Student: The target is small ribosomal subunit protein bS6 from a Chloroflexota bacterium: MAQGETEYEIMVVLHPDIVGEQVDERMAHLRGTLTQHGNDVTEVIDWGRRRLAYPIKQSYEGHYLIAHYDGGADARRDELEQSLLIDEQVLRHLIVRRDH

The starting nanobody, numbered sequentially, is: QVQLQESGGGLVQAGGSLRVSCAASGRTIGLATVAWFRQAPGKEREFLAAMRPFEDTDYGDSVRGRFTISRDYAKNSVDLQLDGLRPEDTAVYYCAALYSPDLSPDESDYDYWGQGTQVTVSS

Backbone model:
């Protein structure tokens, strides 16, 4: 039986009106949200502002944050995704895990 | 960290189709920009297509409308569907990855490369 943690990466695209110290606050918030739902965050990375291929919620740009984390037995992915979906400043998110 | 391996090359008749695949191991490429290039003998490497995270794409002018890039998260792979093949499409096809949402036609921007797969189109 497998006992190890599963490694994940998440990309969160934020509304482009998040600037300056607000970016640091959103990075801390992402770390907190991941931790609250049972994950061990190893890194949060600010990839900055990028153009979108098509508008999302009428925004033509997004602010990209990346987090690397380990999911444990207590990780609650459905609750994590729900928290991201209801956040008005989150335009999109994508969670990927390492393929076997 | 990531290792890229192309497959699916081969010999095909003009007008035919072929699908080349870029499988990744060691790390997911789901959050990478992945691009396809090709190089014929004696020519410079040519940009064909790239896909950013969230499946945003761009294509080189010579292949737009004929080639289609796609991503399979479950297989950790990025494929290039080659349709309407011509003898001048004969080349070694390479995949490359960049861990960034940037999309670039410049080969020097990509950090990881596969070994290439040969596509030969006969008349």
């Amino acid at each position: 039986m497998a006992q190890g943690e599963t490694e994940y990466e998440i990309m969160v695209v934020l509304h482009p009106d998040i600037v300056g110290e607000q970016v640091d606050e959103r990075m801390a918030h992402l770390r907190g949200t991941l931790t609250q739902h049972g994950n061990d965050v190893t890194e949060v990375i600010d990839w900055g502002r990028r153009r979108l291929a098509y508008p999302i919620k009428q925004s033509y740009e997004g602010h990209y944050l990346i987090a690397h984390y380990d999911g444990g037995a207590d990780a609650r992915r459905d609750e994590l995704e729900q928290s991201l979906l209801i956040d008005e400043q989150v335009l999109r998110h994508l969670i990927v895990r390492r393929d076997h | 960290q990531v290792q890229l391996q192309e497959s699916g090359g081969g010999l095909v008749q003009a007008g035919g189709s072929l699908r080349v695949s870029c499988a990744a191991s060691g790390r997911t490429i789901g959050l990478a920009t992945v691009a396809w290039f090709r190089q014929a003998p004696g020519k410079e490497r040519e940009f064909l297509a790239a896909m950013r995270p969230f499946e945003d794409t761009d294509y080189g002018d010579s292949v737009r409308g004929r080639f289609t890039i796609s991503r399979d998260y479950a297989k950790n792979s990025v494929d290039l569907q080659l349709d309407g093949l011509r003898p001048e499409d004969t080349a070694v096809y390479y995949c490359a990855a960049l861990y960034s949402p940037d999309l670039s036609p410049d080969e020097s921007d990509y950090d990881y490369w596969g070994q290439g797969t040969q596509v030969t189109v006969s008349s």

All structures and binding outcomes here are predictions from modeled complexes, not measurements.

The binder's Arg27, in CDR1, forms a salt bridge with the target's Glu9. Can you tell me whether Arg27 to Ala damages the interface?

Tutor: Yes, predicted binding suffers. Ala27 makes no steady contact, and losing the charge pair probably explains the drop.

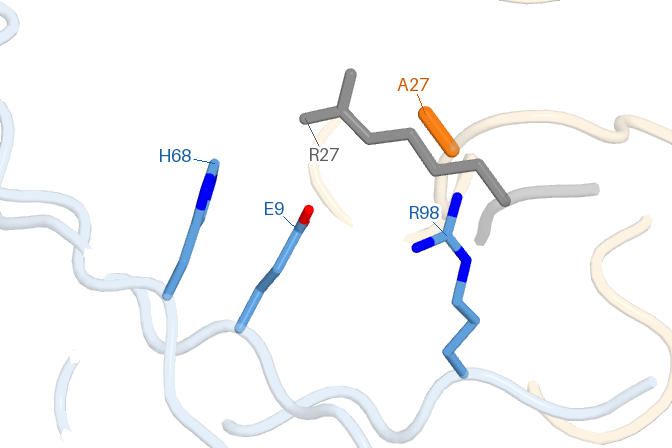
Arg27 to Ala near target Glu9 and Arg98, with the old side chain gray, the new orange and target residues blue. Each close-up shows one of several predicted models, with close polar atoms joined by dashes; the text goes by what most predictions agree on, which may be fewer bonds.

Student: Leu31, also in CDR1, rests against target Glu9, Met11, Leu94 and Val96. Gain, loss or no change from Leu31 to Phe?

Tutor: A predicted loss. Phe31 keeps those neighbors and adds target Ile10 and Ile66, but the rigid ring may fit this largely hydrophobic patch less comfortably.

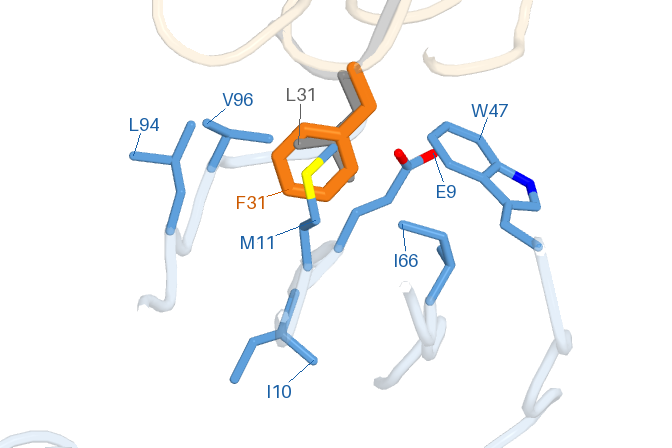
Leu31 to Phe among target Met11, Ile66, Leu94 and Val96.

Student: CDR1's Thr28 lies against target Val96. In your view, is the Thr28 to Ser variant a gain or a loss?

Tutor: A gain in the model, so it becomes the running best. Ser28 still touches Val96 and adds a backbone-to-backbone hydrogen bond with target Arg98. Shedding the methyl group may let the loop settle closer.

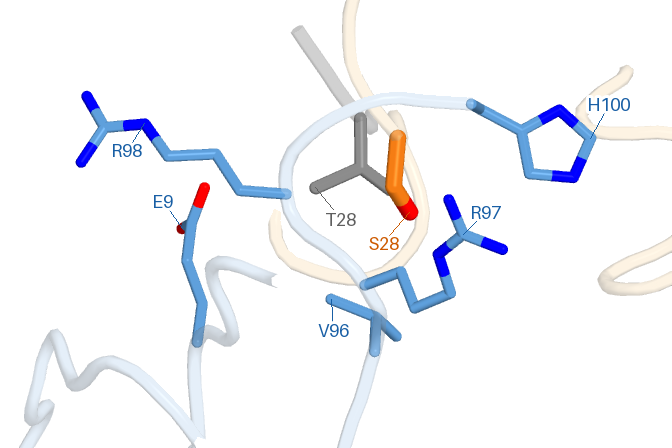
Thr28 to Ser beside target Val96 and Arg98.

Student: Leu31 occupies its patch, CDR2's Arg52 hydrogen-bonds to target Arg51's backbone, and CDR3's Pro101 contacts target Trp47, Arg50 and Tyr64. Assess whether Leu31 to Gly, Arg52 to Tyr and Pro101 to His together damage binding.

Tutor: They do; predicted binding falls sharply, with no reliable placement. Glycine removes hydrophobic bulk and histidine replaces a compact ring, but their effects can't be separated from tyrosine's.

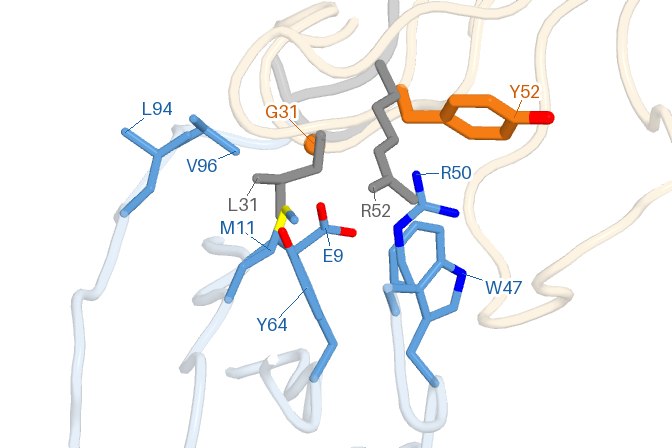
Leu31 to Gly and Arg52 to Tyr, with target Met11, Arg50 and Leu94.

Student: Arg52 also sits near target Arg50's like charge. CDR2's Asp56 hydrogen-bonds to target Ala53's backbone, while CDR3's Asp111 has no steady partner. Do Arg52 to Met, Asp56 to Glu and Asp111 to Ala harm the interface?

Tutor: No, binding likely holds, and the running best stands. The longer Glu56 forms a salt bridge with target Arg92, while Met52 and Ala111 make no stable contact. The new bridge may offset the lost hydrogen bonds.

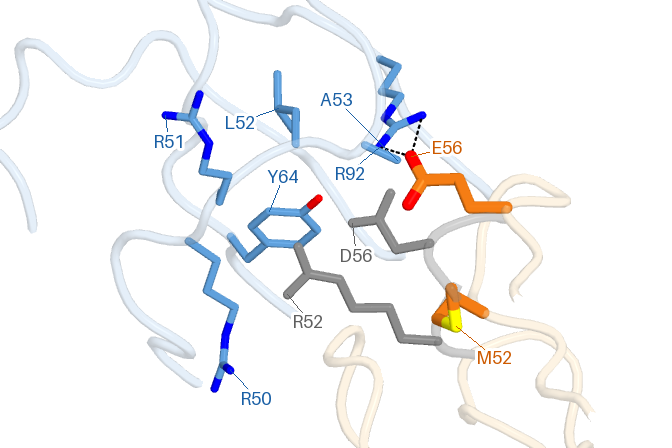
Asp56 to Glu and Arg52 to Met near target Arg51, Ala53 and Arg92.

Student: Arg27 pairs with target Glu9, Ser28 bonds to target Arg98, and CDR3's Tyr99 only grazes target Trp47. Gain, loss or no change from Arg27 to Lys, Ser28 to Asp and Tyr99 to His?

Tutor: A large predicted loss, without a dependable binding arrangement. Lysine has shorter reach and aspartate puts charge beside Val96, though neither is tested alone.

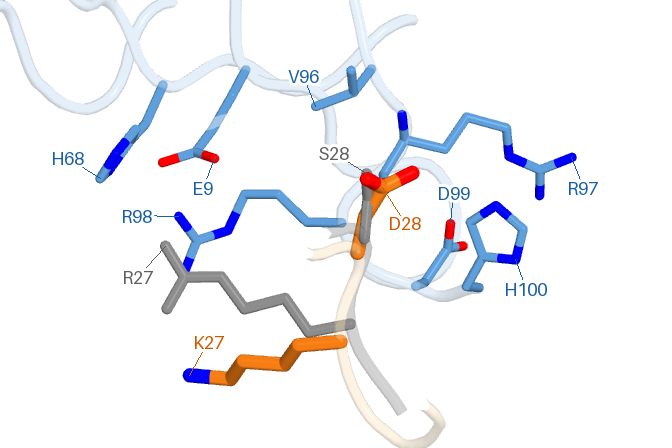
Ser28 to Asp and Arg27 to Lys near target Glu9, Val96 and Arg98.

Student: CDR2's Phe54 nestles among target Met11, Val13, Tyr64, Arg92, His93 and Leu94. With Leu31 and Tyr99 placed as before, do you see Leu31 to Met, Phe54 to Tyr and Tyr99 to Arg as a gain or a loss?

Tutor: Seemingly a heavy loss; the model can't settle on a complex. Perhaps the pocket around Phe54 has no room for a hydroxyl, but the other substitutions could contribute.

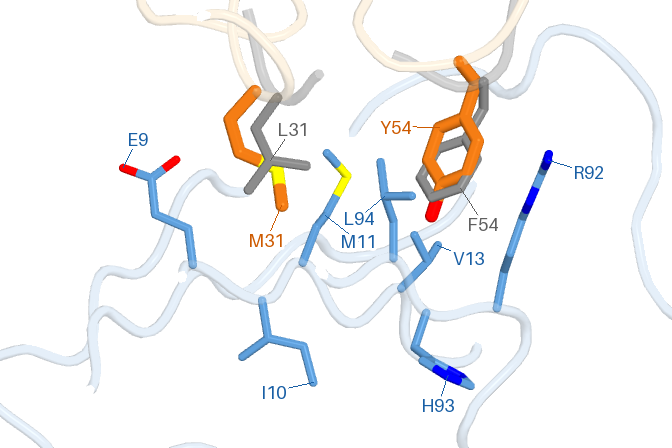
Phe54 to Tyr and Leu31 to Met among target Met11, Val13 and Leu94.

Student: Asp56 contacts target Ala53, Tyr99 brushes target Trp47, and CDR3's Pro105 has no steady contact. Assess whether Asp56 to Glu, Tyr99 to Arg and Pro105 to Val damage binding.

Tutor: They don't; predicted binding improves, and all three enter the running best. Glu56 again pairs with target Arg92, Arg99 only skims Trp47, and Val105 stays clear. The salt bridge is a plausible contributor, though not isolated.

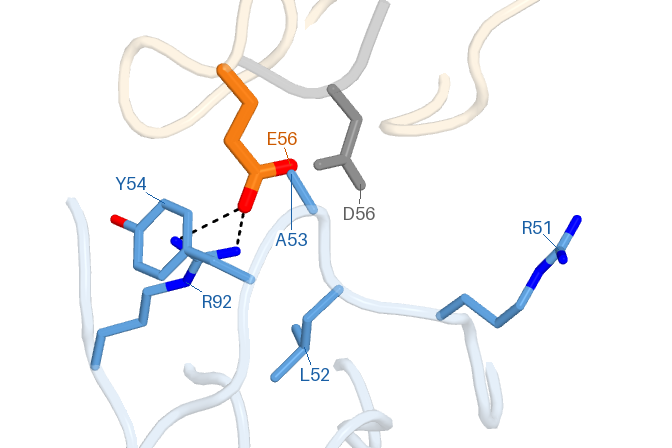
Asp56 to Glu beside target Ala53 and Arg92.

Student: Given that bridge and its contact with target Ala53, can you tell me whether Glu56 to Tyr hurts the interface?

Tutor: Yes, binding likely suffers. Tyr56 touches target Ala53 and Tyr54 and hydrogen-bonds to Arg92, while binder Arg52 loses its backbone bond. A neutral hydroxyl probably can't replace the charge pairing.

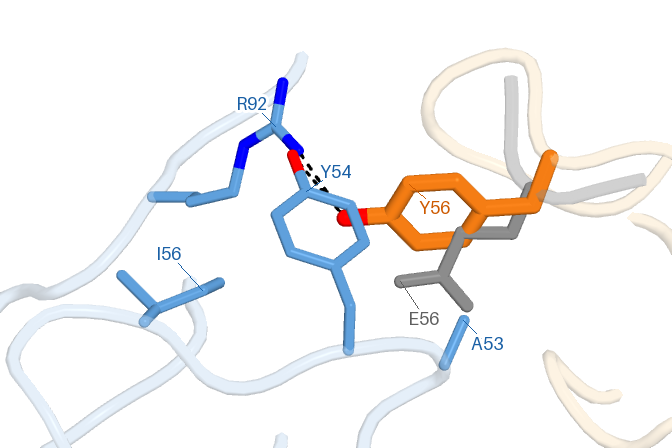
Glu56 to Tyr near target Ala53, Tyr54 and Arg92.

Student: Arg52 bonds to target Arg51, CDR2's Thr57 has no steady partner, and Arg99 skims target Trp47. Gain, loss or no change from Arg52 to Met, Thr57 to Ala and Arg99 to Tyr?

Tutor: A computed loss. Met52 and Ala57 make no lasting contact, and Tyr99 hardly reaches Trp47. Losing the hydrogen bond may matter, although an earlier variant tolerates Met52.

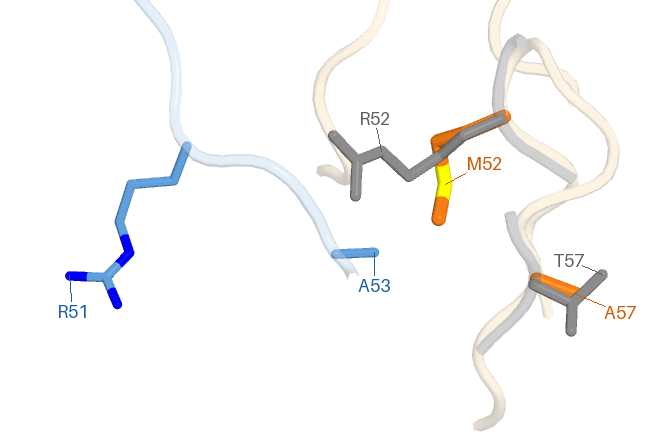
Arg52 to Met and Thr57 to Ala near target Arg51 and Ala53.

Student: Arg27 pairs with target Glu9, while Leu31 and Phe54 share target Met11 and Leu94. Would you call Arg27 to Asn, Leu31 to Gly and Phe54 to Thr a gain or a loss?

Tutor: A large loss in the model, with no convincing placement. Removing a charge and shrinking both hydrophobic side chains probably leaves too little grip.

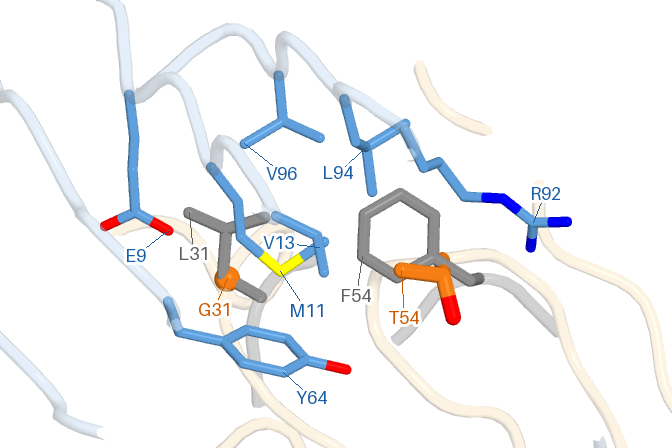
Phe54 to Thr and Leu31 to Gly among target Met11, Val13 and Leu94.

Student: Arg27 and Phe54 keep those contacts, and CDR3's Ser100 lightly touches target Trp47 and Arg50. Assess whether Arg27 to His, Phe54 to Asp and Ser100 to Trp damage binding.

Tutor: They do; predicted binding drops steeply, and the pose is uncertain. Burying aspartate beside Met11 and Val13 should be costly, though any of the three could contribute.

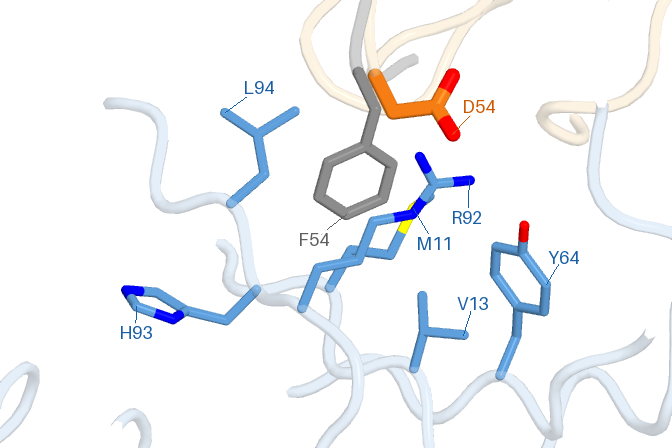
Phe54 to Asp, overlaid on the earlier design's pose, among target Met11, Val13 and Leu94.

Student: CDR1's Gly30 grazes target Leu94 and Val96, Arg99 skims target Trp47, and CDR3's Asp102 forms a salt bridge with target Arg50. Do Gly30 to Pro, Arg99 to Leu and Asp102 to Arg harm the interface?

Tutor: Yes, binding likely suffers badly; no trustworthy complex emerges. Arg102 could repel Arg50, and proline could distort CDR1.

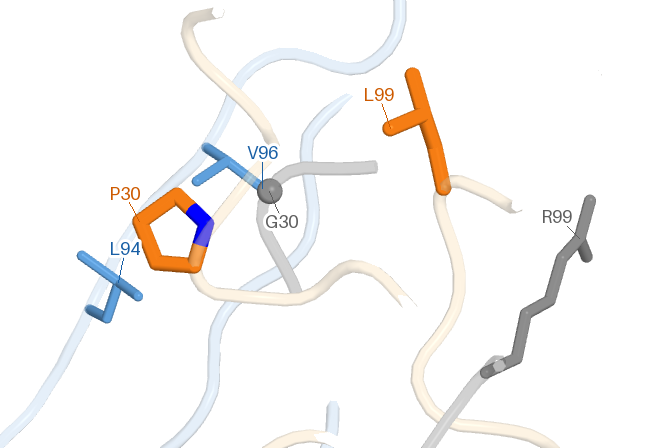
Gly30 to Pro and Arg99 to Leu, with target Leu94 and Val96.

Student: Leu31 and Phe54 flank target Met11, and Ser100 brushes target Arg50. Gain, loss or no change from Leu31 to Ala, Phe54 to Met and Ser100 to Asp?

Tutor: A large predicted loss, with the binder's position unresolved. Alanine and methionine remain nonpolar, so size and shape may matter too, though Asp100 clouds that inference.

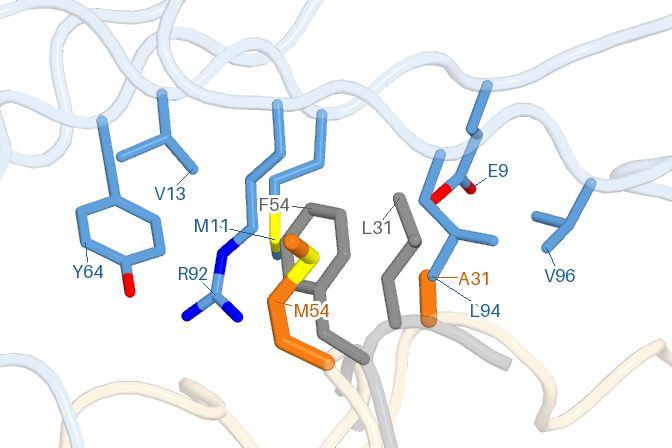
Phe54 to Met and Leu31 to Ala, overlaid on the earlier design's pose, near target Met11, Leu94 and Val96.

Student: CDR1's Ala32 has no steady target contact. Is Ala32 to Ser a gain or a loss, in your view?

Tutor: A loss, by the prediction. Ser32 doesn't engage the target either, so the contacts don't explain it.

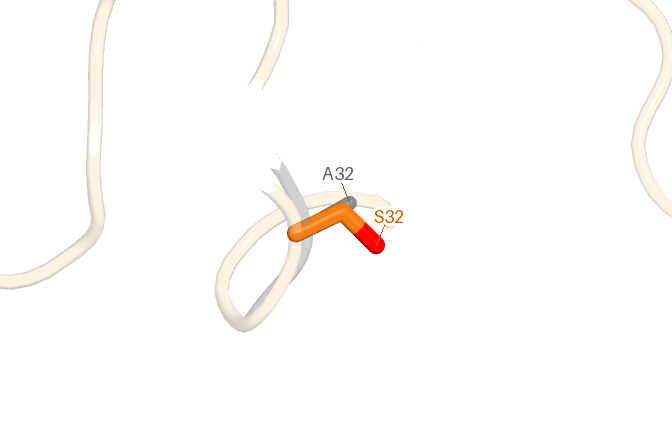
Ala32 to Ser, with no target residue close enough to draw.

Student: Neither Ala32 nor CDR2's Glu55 steadily touches the target, and Arg99 skims target Trp47. Assess whether Ala32 to Ser, Glu55 to Gly and Arg99 to Tyr damage binding.

Tutor: They don't; predicted binding improves greatly, and all three are kept. Ser32 and Gly55 make no steady contact, but Tyr99 now lies against Trp47 and hydrogen-bonds to target Glu9 and His68. Binder Leu31 reaches target Ile66, while Arg27's salt bridge and Arg52's backbone bond disappear. Glycine may help the loops rearrange, but it is never tested alone. Ser32 and Tyr99 each appear in losing variants, so the credit belongs to the combination.

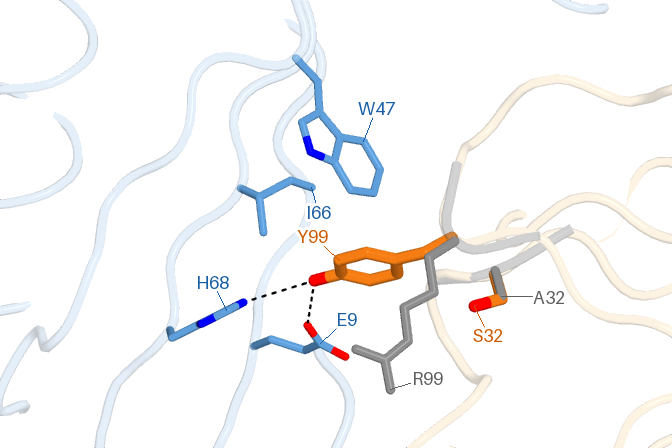
Arg99 to Tyr and Ala32 to Ser, with target Glu9, Trp47 and His68.

Student: Which design is best overall?

Tutor: That variant, predicted to bind far better than the start, with a confidently modeled interface. It carries Thr28 to Ser, Ala32 to Ser, Glu55 to Gly, Asp56 to Glu and Pro105 to Val, with Tyr99 restored: QVQLQESGGGLVQAGGSLRVSCAASGRSIGLSTVAWFRQAPGKEREFLAAMRPFGETDYGDSVRGRFTISRDYAKNSVDLQLDGLRPEDTAVYYCAALYSPDLSVDESDYDYWGQGTQVTVSS

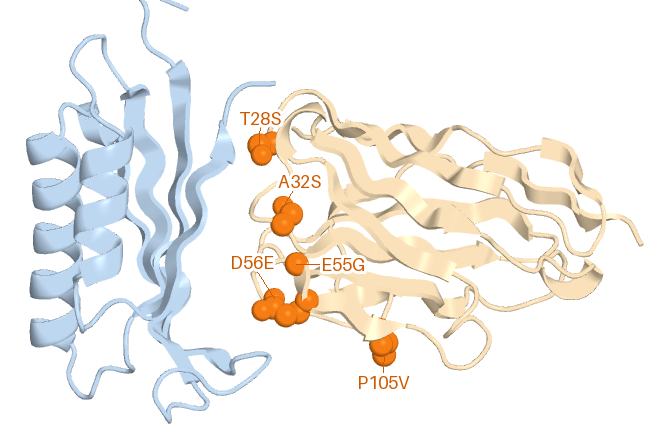
The whole final complex, target pale blue and binder pale orange, with side chains that differ from the start as orange spheres.

Student: What does this target want from a binder?

Tutor: The predictions favor binder Leu31 and Phe54 covering the hydrophobic strand surface around target Met11 and Leu94, with Pro101 against target Trp47 and Tyr64. Around them, they favor acidic Glu56 and Asp102 facing target Arg92 and Arg50, a small Ser28 bonding to target Arg98's backbone, and Tyr99 placed to reach target Glu9 and His68. Binder Arg27 helps at the start, although the best design manages without its salt bridge.

They disfavor a ring at binder position 31 and tyrosine at 56. Every variant altering Phe54, shrinking Leu31 or reversing Asp102's charge also fares far worse in the models, though always alongside other substitutions.